Replacements in a nanobody against a Campylobacter plasmid stabilization system protein

The target is a plasmid stabilization system protein from Campylobacter.

Target sequence: MNIKFSERFHQNLDEILAFIAKDSIEKAVKFRDELYEKISGAAFMPRRFRKNGLTANDNIRDLIFKGYVVIFEISDENIEILGIYKNNLWQKP

Starting nanobody, numbered sequentially rather than by an antibody scheme: EVQLVESGGGLVKPGGSLRLSCAASGRTGGILPMAWFRQAPGKEREFVSAITRGGSTFYADSVKGRFTISRDNAKNSLYLQMNSLRAEDTAVYYCAAVAMEYDGGVYVFIMYWGQGTLVTVSS

Structure prediction before any mutation:
Amino acid sequence: MNIKFSERFHQNLDEILAFIAKDSIEKAVKFRDELYEKISGAAFMPRRFRKNGLTANDNIRDLIFKGYVVIFEISDENIEILGIYKNNLWQKP
Amino acid sequence: EVQLVESGGGLVKPGGSLRLSCAASGRTGGILPMAWFRQAPGKEREFVSAITRGGSTFYADSVKGRFTISRDNAKNSLYLQMNSLRAEDTAVYYCAAVAMEYDGGVYVFIMYWGQGTLVTVSS
């Protein structure tokens, strides 16, 4: 499956990268590169990821990365990355 | 813009070993993870194993402990060492790669496939 990125994801990511870059541009670049690597793996087995608990749509999945949640949707042809959000409301099991 | 060519398939007896290779060519600088899939006759293509550019590995439960994935980023090559082969491992094995590409002002991740190489496990 191909992976496409929504405008909302780009806006979310830009804000996150700007926050990290205040400390270090090198850390922001590393964060972006590692995030993209993690997202790219979803192309292989997207349904292994956790169903999103905030929607009734079984095709919407969560990918956890360094305290953030990436939300994506599986279609027949593509995976669309819908957004990335701080996981500061995450509750331990 | 990425071409993948598998090799190393063949006929092997149960309990035997085989090593598959996949060579990537073209615009390979954008390749992130690479993977092996397989398709047995009359079945859907299934995931076998994946490896990230950084070397993290993943395996389907059916092959864990028997198969080992590796890659050589300098040669743009992917490998699958298959040990303790069983009749149910008989399939066409496909190399896959996900590459980051520029499309219409944004980046997308495109999945590329090789042509496949046949592995037959039979006494």

Every complex described here is modeled, and every binding outcome is a prediction rather than a measurement.

With A35M/F109T installed, the binder is predicted to be far inferior to the starting design, which remains the current lead. In the lead, Ala35 of CDR1 rests against target Phe44. Phe109 of CDR3 pairs its backbone with target Ile3 and packs against Ile3, Phe5, Tyr36, Ile39 and Ser40. The candidate has no reliable pose, so the cause is an inference: methionine may crowd target Phe44, or threonine may leave that largely hydrophobic patch uncovered.

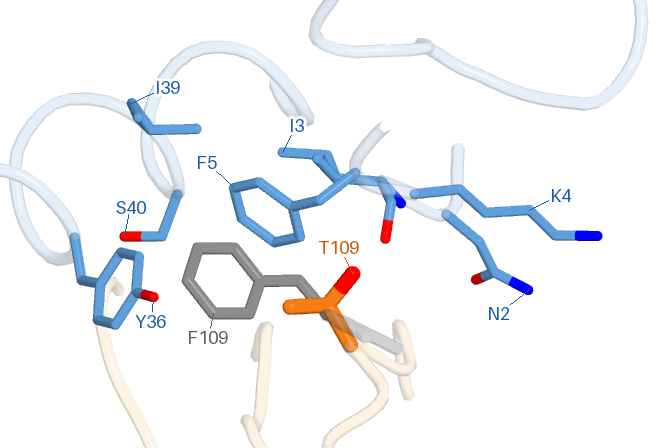
F109T overlaid on the lead's pose near target Ile3, Phe5, Tyr36, Ile39 and Ser40, with the old side chain gray, the new one orange and target residues blue. Here and below, any dashes link polar atoms that lie close in one sampled model; the description keeps to bonds found in a majority of the models.

For R53H/F109I, predicted binding worsens sharply, and the lead stands. Binder Arg53 in CDR2 originally makes a backbone hydrogen bond to target Glu37, but the new contacts cannot be placed with confidence. Isoleucine keeps position 109 hydrophobic, though it may lack the reach of an aromatic ring. The histidine could also be responsible.

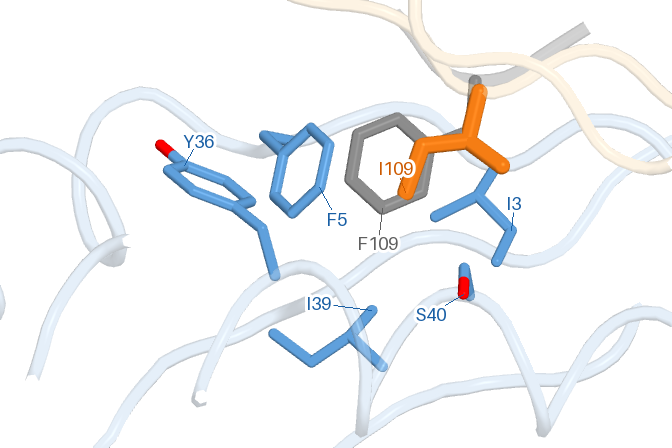
F109I beside target Ile3, Phe5, Tyr36, Ile39 and Ser40.

Compared with the current lead, M100I/Y107P is judged about equivalent in predicted binding. In CDR3, Ile100 lies against target Tyr36 as methionine does, while position 107 trades a glancing contact with target Phe5 for packing against His10. The pair seems tolerated but is not carried forward.

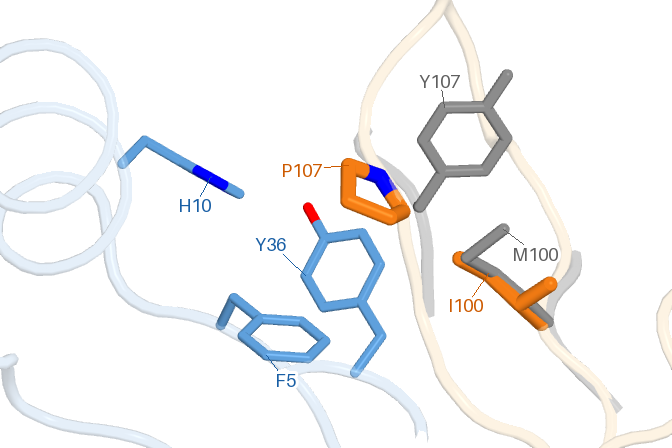
M100I and Y107P with target Phe5, His10 and Tyr36.

Status of A35Y/M111V: predicted affinity is greatly diminished, and the candidate is dropped. In the lead, Met111 of CDR3 contacts target Met1, Ala43 and Phe44, and its backbone hydrogen-bonds to Asn2. No dependable complex emerges after the replacements. Tyrosine may be too large for the space binder Ala35 occupies beside target Phe44, and valine too short to stand in for methionine.

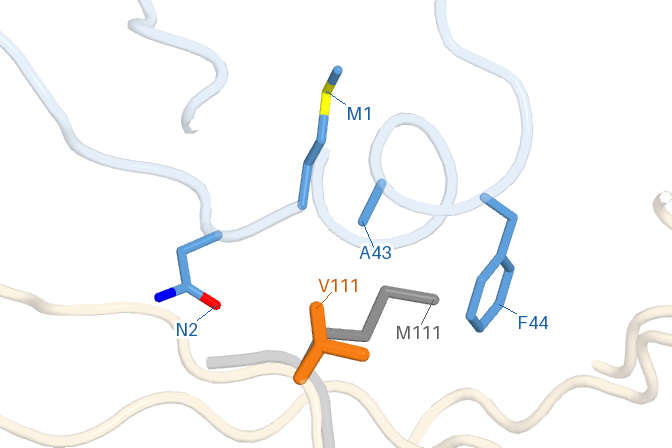
M111V overlaid on the lead's pose, with target Met1, Asn2, Ala43 and Phe44.

L32K/M34V in the binder's CDR1 greatly weakens predicted binding, and neither replacement is kept. Leu32 sits against target Ser40 in the lead, while Met34 only grazes target Phe44. The candidate's placement is uncertain. A charge at position 32 may be costly to bury, or valine may alter how the loop is supported.

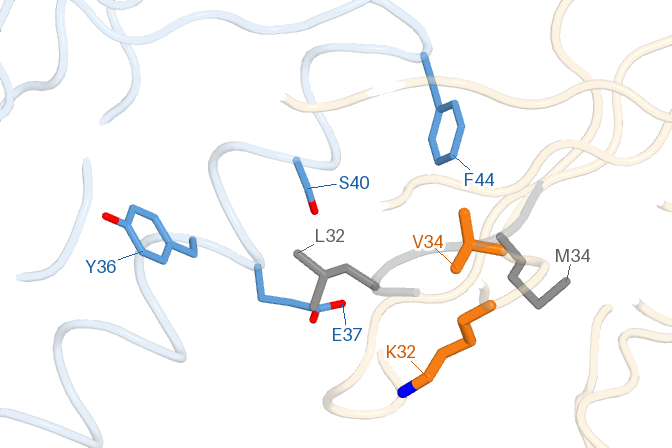
L32K and M34V overlaid on the lead's pose, with target Tyr36, Glu37, Ser40 and Phe44.

With P33S/Y107P installed, the binder is predicted to be superior, and it becomes the current lead. Ser33 in CDR1 retains proline's contacts with target Ser40 and Phe44 and adds a hydrogen bond to Ser40, which proline could not donate. Binder Pro107 again meets target His10. Elsewhere, binder Leu32 gains contact with target Tyr36, and the backbone of binder Gly54 bonds to target Glu37. Since Y107P brings no gain alongside M100I, serine is the likelier contributor, though it is not tested alone.

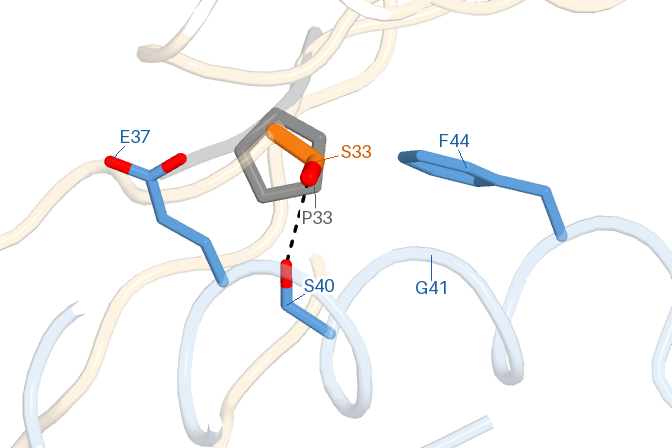
P33S with target Glu37, Ser40, Gly41 and Phe44.

For L32E/S33G, predicted binding worsens, so the lead is unchanged. Binder Glu32 still touches target Ser40 but loses leucine's contact with Tyr36. Binder Gly33 gives up the hydrogen bond to target Ser40 and scarcely reaches Phe44. New contacts from binder Thr52, Val98 and Met111 apparently fail to make up for the looser fit of CDR1.

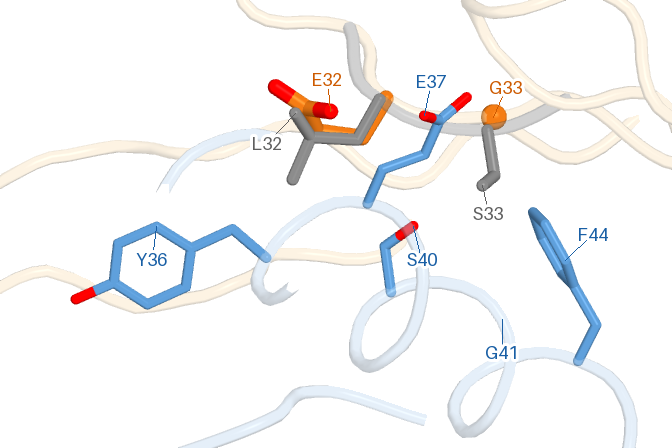
L32E and S33G with target Tyr36, Glu37, Ser40, Gly41 and Phe44.

Against the current lead, A35E/V98W is judged far worse in predicted binding and is set aside. Ala35 and CDR3 Val98 both contact target Phe44 in the lead, with Val98 also touching target Ser40. The candidate has no trustworthy pose. Burying a carboxylate beside the aromatic ring and fitting tryptophan into a valine's space are both plausible penalties.

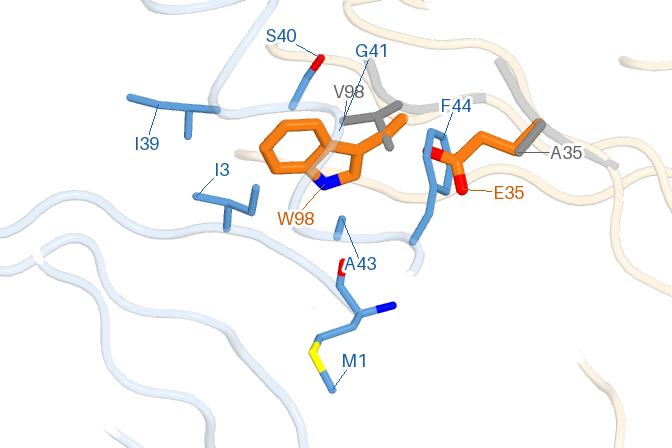
A35E and V98W overlaid on the lead's pose, with target residues including Ser40, Ala43 and Phe44.

Status of G54R/M100R: predicted affinity is roughly retained, and the lead stays. Arg54 in CDR2 keeps the backbone bond to target Glu37 and adds packing against Glu34 and Glu37. Binder Arg100 still lies against target Tyr36 but brings its positive charge near target Arg32, and binder Leu32 loses its Tyr36 contact. The gains and penalties may cancel.

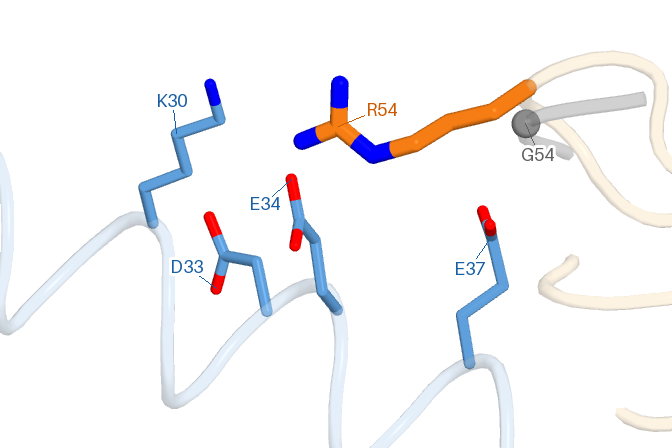
G54R with target Lys30, Asp33, Glu34 and Glu37.

R53Y in the binder strengthens predicted binding and is carried into the current lead. As the only replacement, it earns the credit, yet the contacts do not explain why: arginine and tyrosine both merely brush target Glu37.

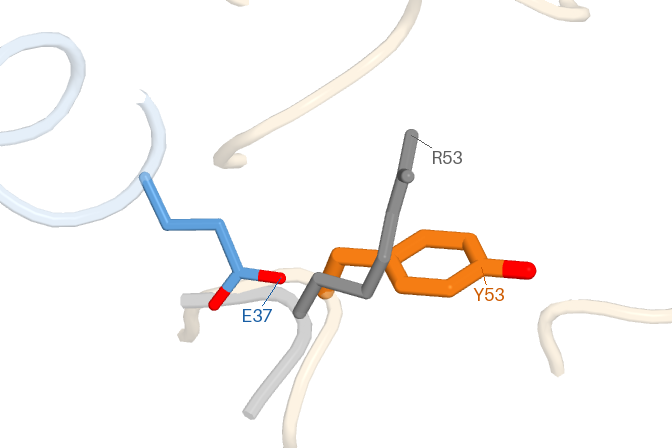
R53Y beside target Glu37.

With G54R/V98L installed, the binder is expected to be far inferior, and the current lead is kept. Binder Arg54 preserves the backbone bond to target Glu37 and forms salt bridges with Glu34 and Glu37. Binder Leu98 still meets target Ser40 but exchanges valine's contact with Phe44 for one with Ala43. Because G54R is tolerated alongside M100R, suspicion falls on the longer leucine, which may disturb the fit near target Phe44 more than the salt bridges can offset.

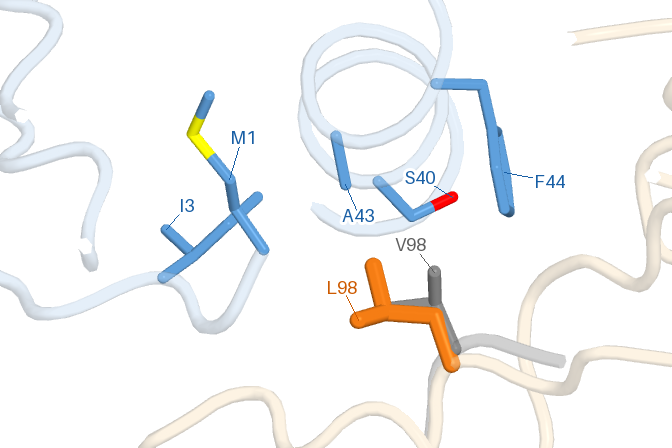
V98L with target Met1, Ile3, Ser40, Ala43 and Phe44.

For T52S/Y53M, predicted binding improves, and this candidate takes over as the current lead. Both CDR2 positions make only marginal contact with target Glu37 in the previous lead. Now Ser52 packs against it and forms a hydrogen bond, while Met53 bonds to it through the backbone. The smaller side chains may let the loop settle around the carboxylate, but the two contributions cannot be separated.

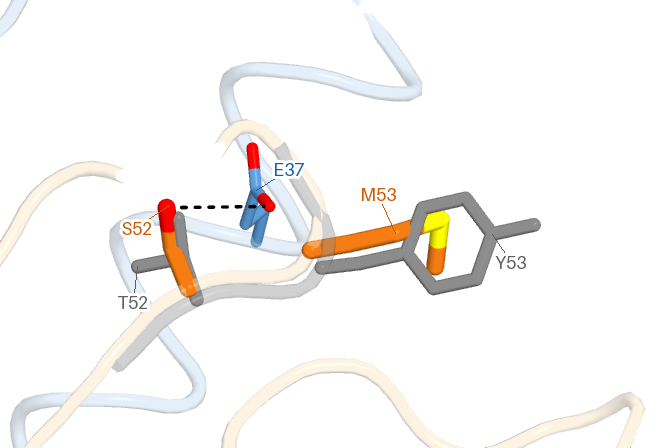
T52S and Y53M beside target Glu37.

Set against the current lead, V108Y/I110L is judged worse in predicted binding and is not kept. These CDR3 positions flank binder Phe109. Tyr108, like valine, only skims target Ile3 and Phe5, and Leu110 rests against target Asn2 as isoleucine does. The contacts leave the loss unexplained, though the original beta-branched residues may better support the extended backbone that pairs with target Ile3.

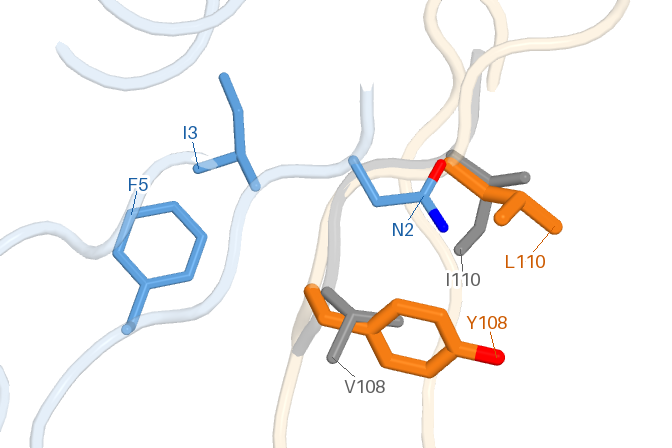
V108Y and I110L with target Asn2, Ile3 and Phe5.

Status of M100V/V106T: predicted affinity is diminished, and the lead stands. Binder position 106 hardly reaches target His10 with either side chain, whereas Val100 loses the contact with target Tyr36 and finds no consistent partner. Methionine, isoleucine and arginine at position 100 all reach that ring in designs that hold their predicted binding, so valine may simply be too short.

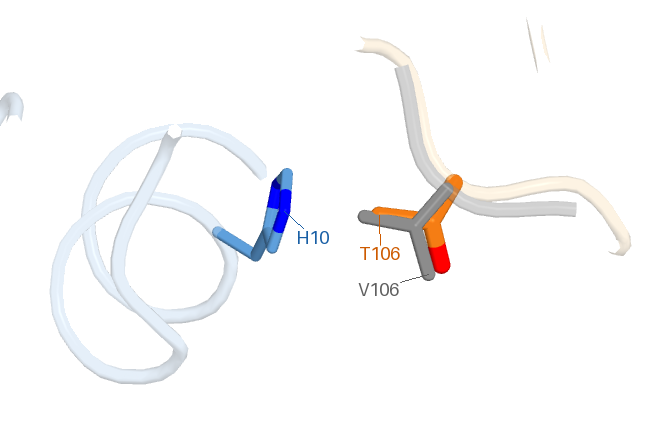
V106T beside target His10.

A35V/F109Q in the binder weakens predicted binding, and both replacements are dropped. Val35 keeps alanine's contact with target Phe44. Gln109 retains the backbone pairing with target Ile3 and adds hydrogen bonds to the backbone of Tyr36 and Ser40, but no longer packs against Tyr36 or Ile39. Elsewhere, binder Phe47 loses contact with target Met45, while binder Phe58, Tyr59 and Val98 gain contacts. Polar bonds may be a poor substitute for the ring's hydrophobic packing, or the extra bulk at position 35 may shift the interface.

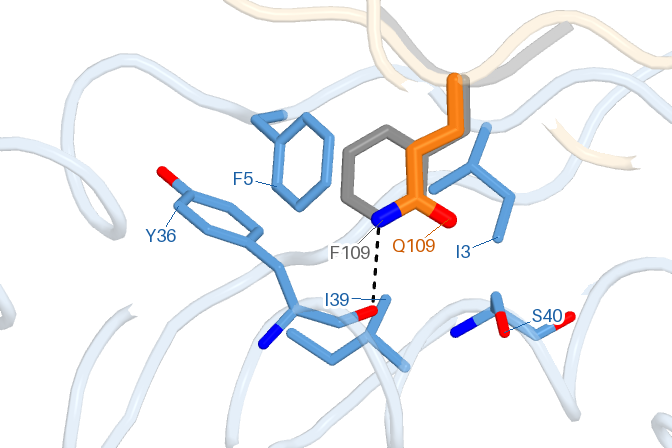
F109Q with target Ile3, Phe5, Tyr36, Ile39 and Ser40.

With M34W/F58E installed, the binder is predicted to be superior and becomes the current lead. In CDR2, Phe58 leans against target Arg48, whereas Glu58 forms a salt bridge with it. Binder Trp34, like methionine, only grazes target Phe44. The charge pairing is the more evident explanation, although tryptophan could also help by supporting CDR1.

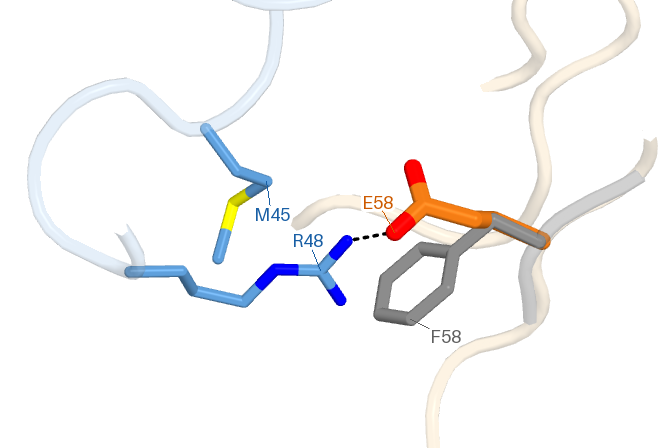
F58E with target Met45 and Arg48.

For S33I/A50V, predicted binding worsens sharply, and the lead is unchanged. In the lead, Ser33 hydrogen-bonds to target Ser40, and both it and CDR2 Ala50 sit against target Phe44. The candidate cannot be placed reliably. Isoleucine has no hydroxyl to offer, and either larger side chain may crowd the target's ring.

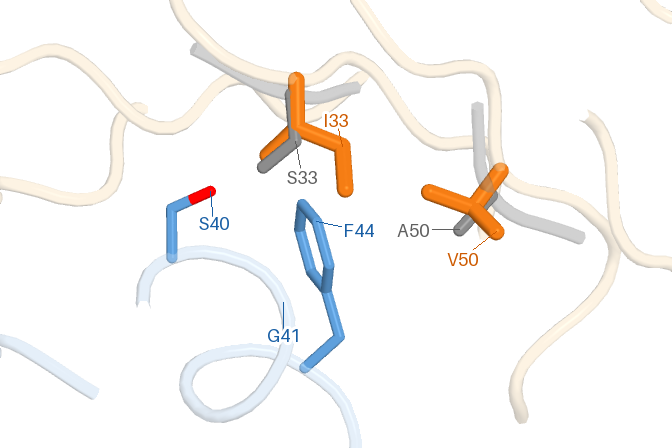
S33I and A50V with target Ser40, Gly41 and Phe44.

The best design overall is the M34W/F58E candidate. It differs from the start by P33S/M34W/T52S/R53M/F58E/Y107P and is predicted to bind far better, with a confidently modeled interface.

Final sequence: EVQLVESGGGLVKPGGSLRLSCAASGRTGGILSWAWFRQAPGKEREFVSAISMGGSTEYADSVKGRFTISRDNAKNSLYLQMNSLRAEDTAVYYCAAVAMEYDGGVPVFIMYWGQGTLVTVSS

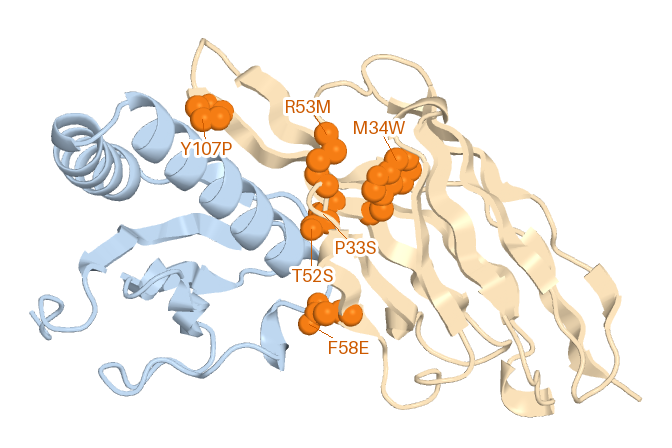
The whole final complex, with the target pale blue, the binder pale orange and the side chains that differ from the start as orange spheres.

The predictions favor a binder that fits closely around target Phe44 and covers the hydrophobic patch formed by target Ile3, Phe5, Tyr36 and Ile39. Binder Phe109 covers that patch while pairing its backbone with target Ile3, and every candidate that replaces it fares worse, though each also carries a second replacement. Around target Phe44, the favored arrangement is compact binder residues at Ala35, Ala50 and Val98, together with Met111 and framework Phe37 and Phe47. Nearby, the predictions favor leucine at binder position 32 and a side chain at 100 long enough to reach target Tyr36, and they accept Pro107 against target His10.

The favored polar contacts are binder Ser33 with target Ser40, binder Ser52 and the CDR2 backbone with target Glu37, and binder Glu58 with target Arg48. The paired replacements suggest avoiding added bulk or charge around target Phe44, charge at binder position 32, and the loss of the beta-branched residues flanking binder Phe109. Extra salt bridges from position 54 are not predicted to rescue a poor fit at the center of the interface.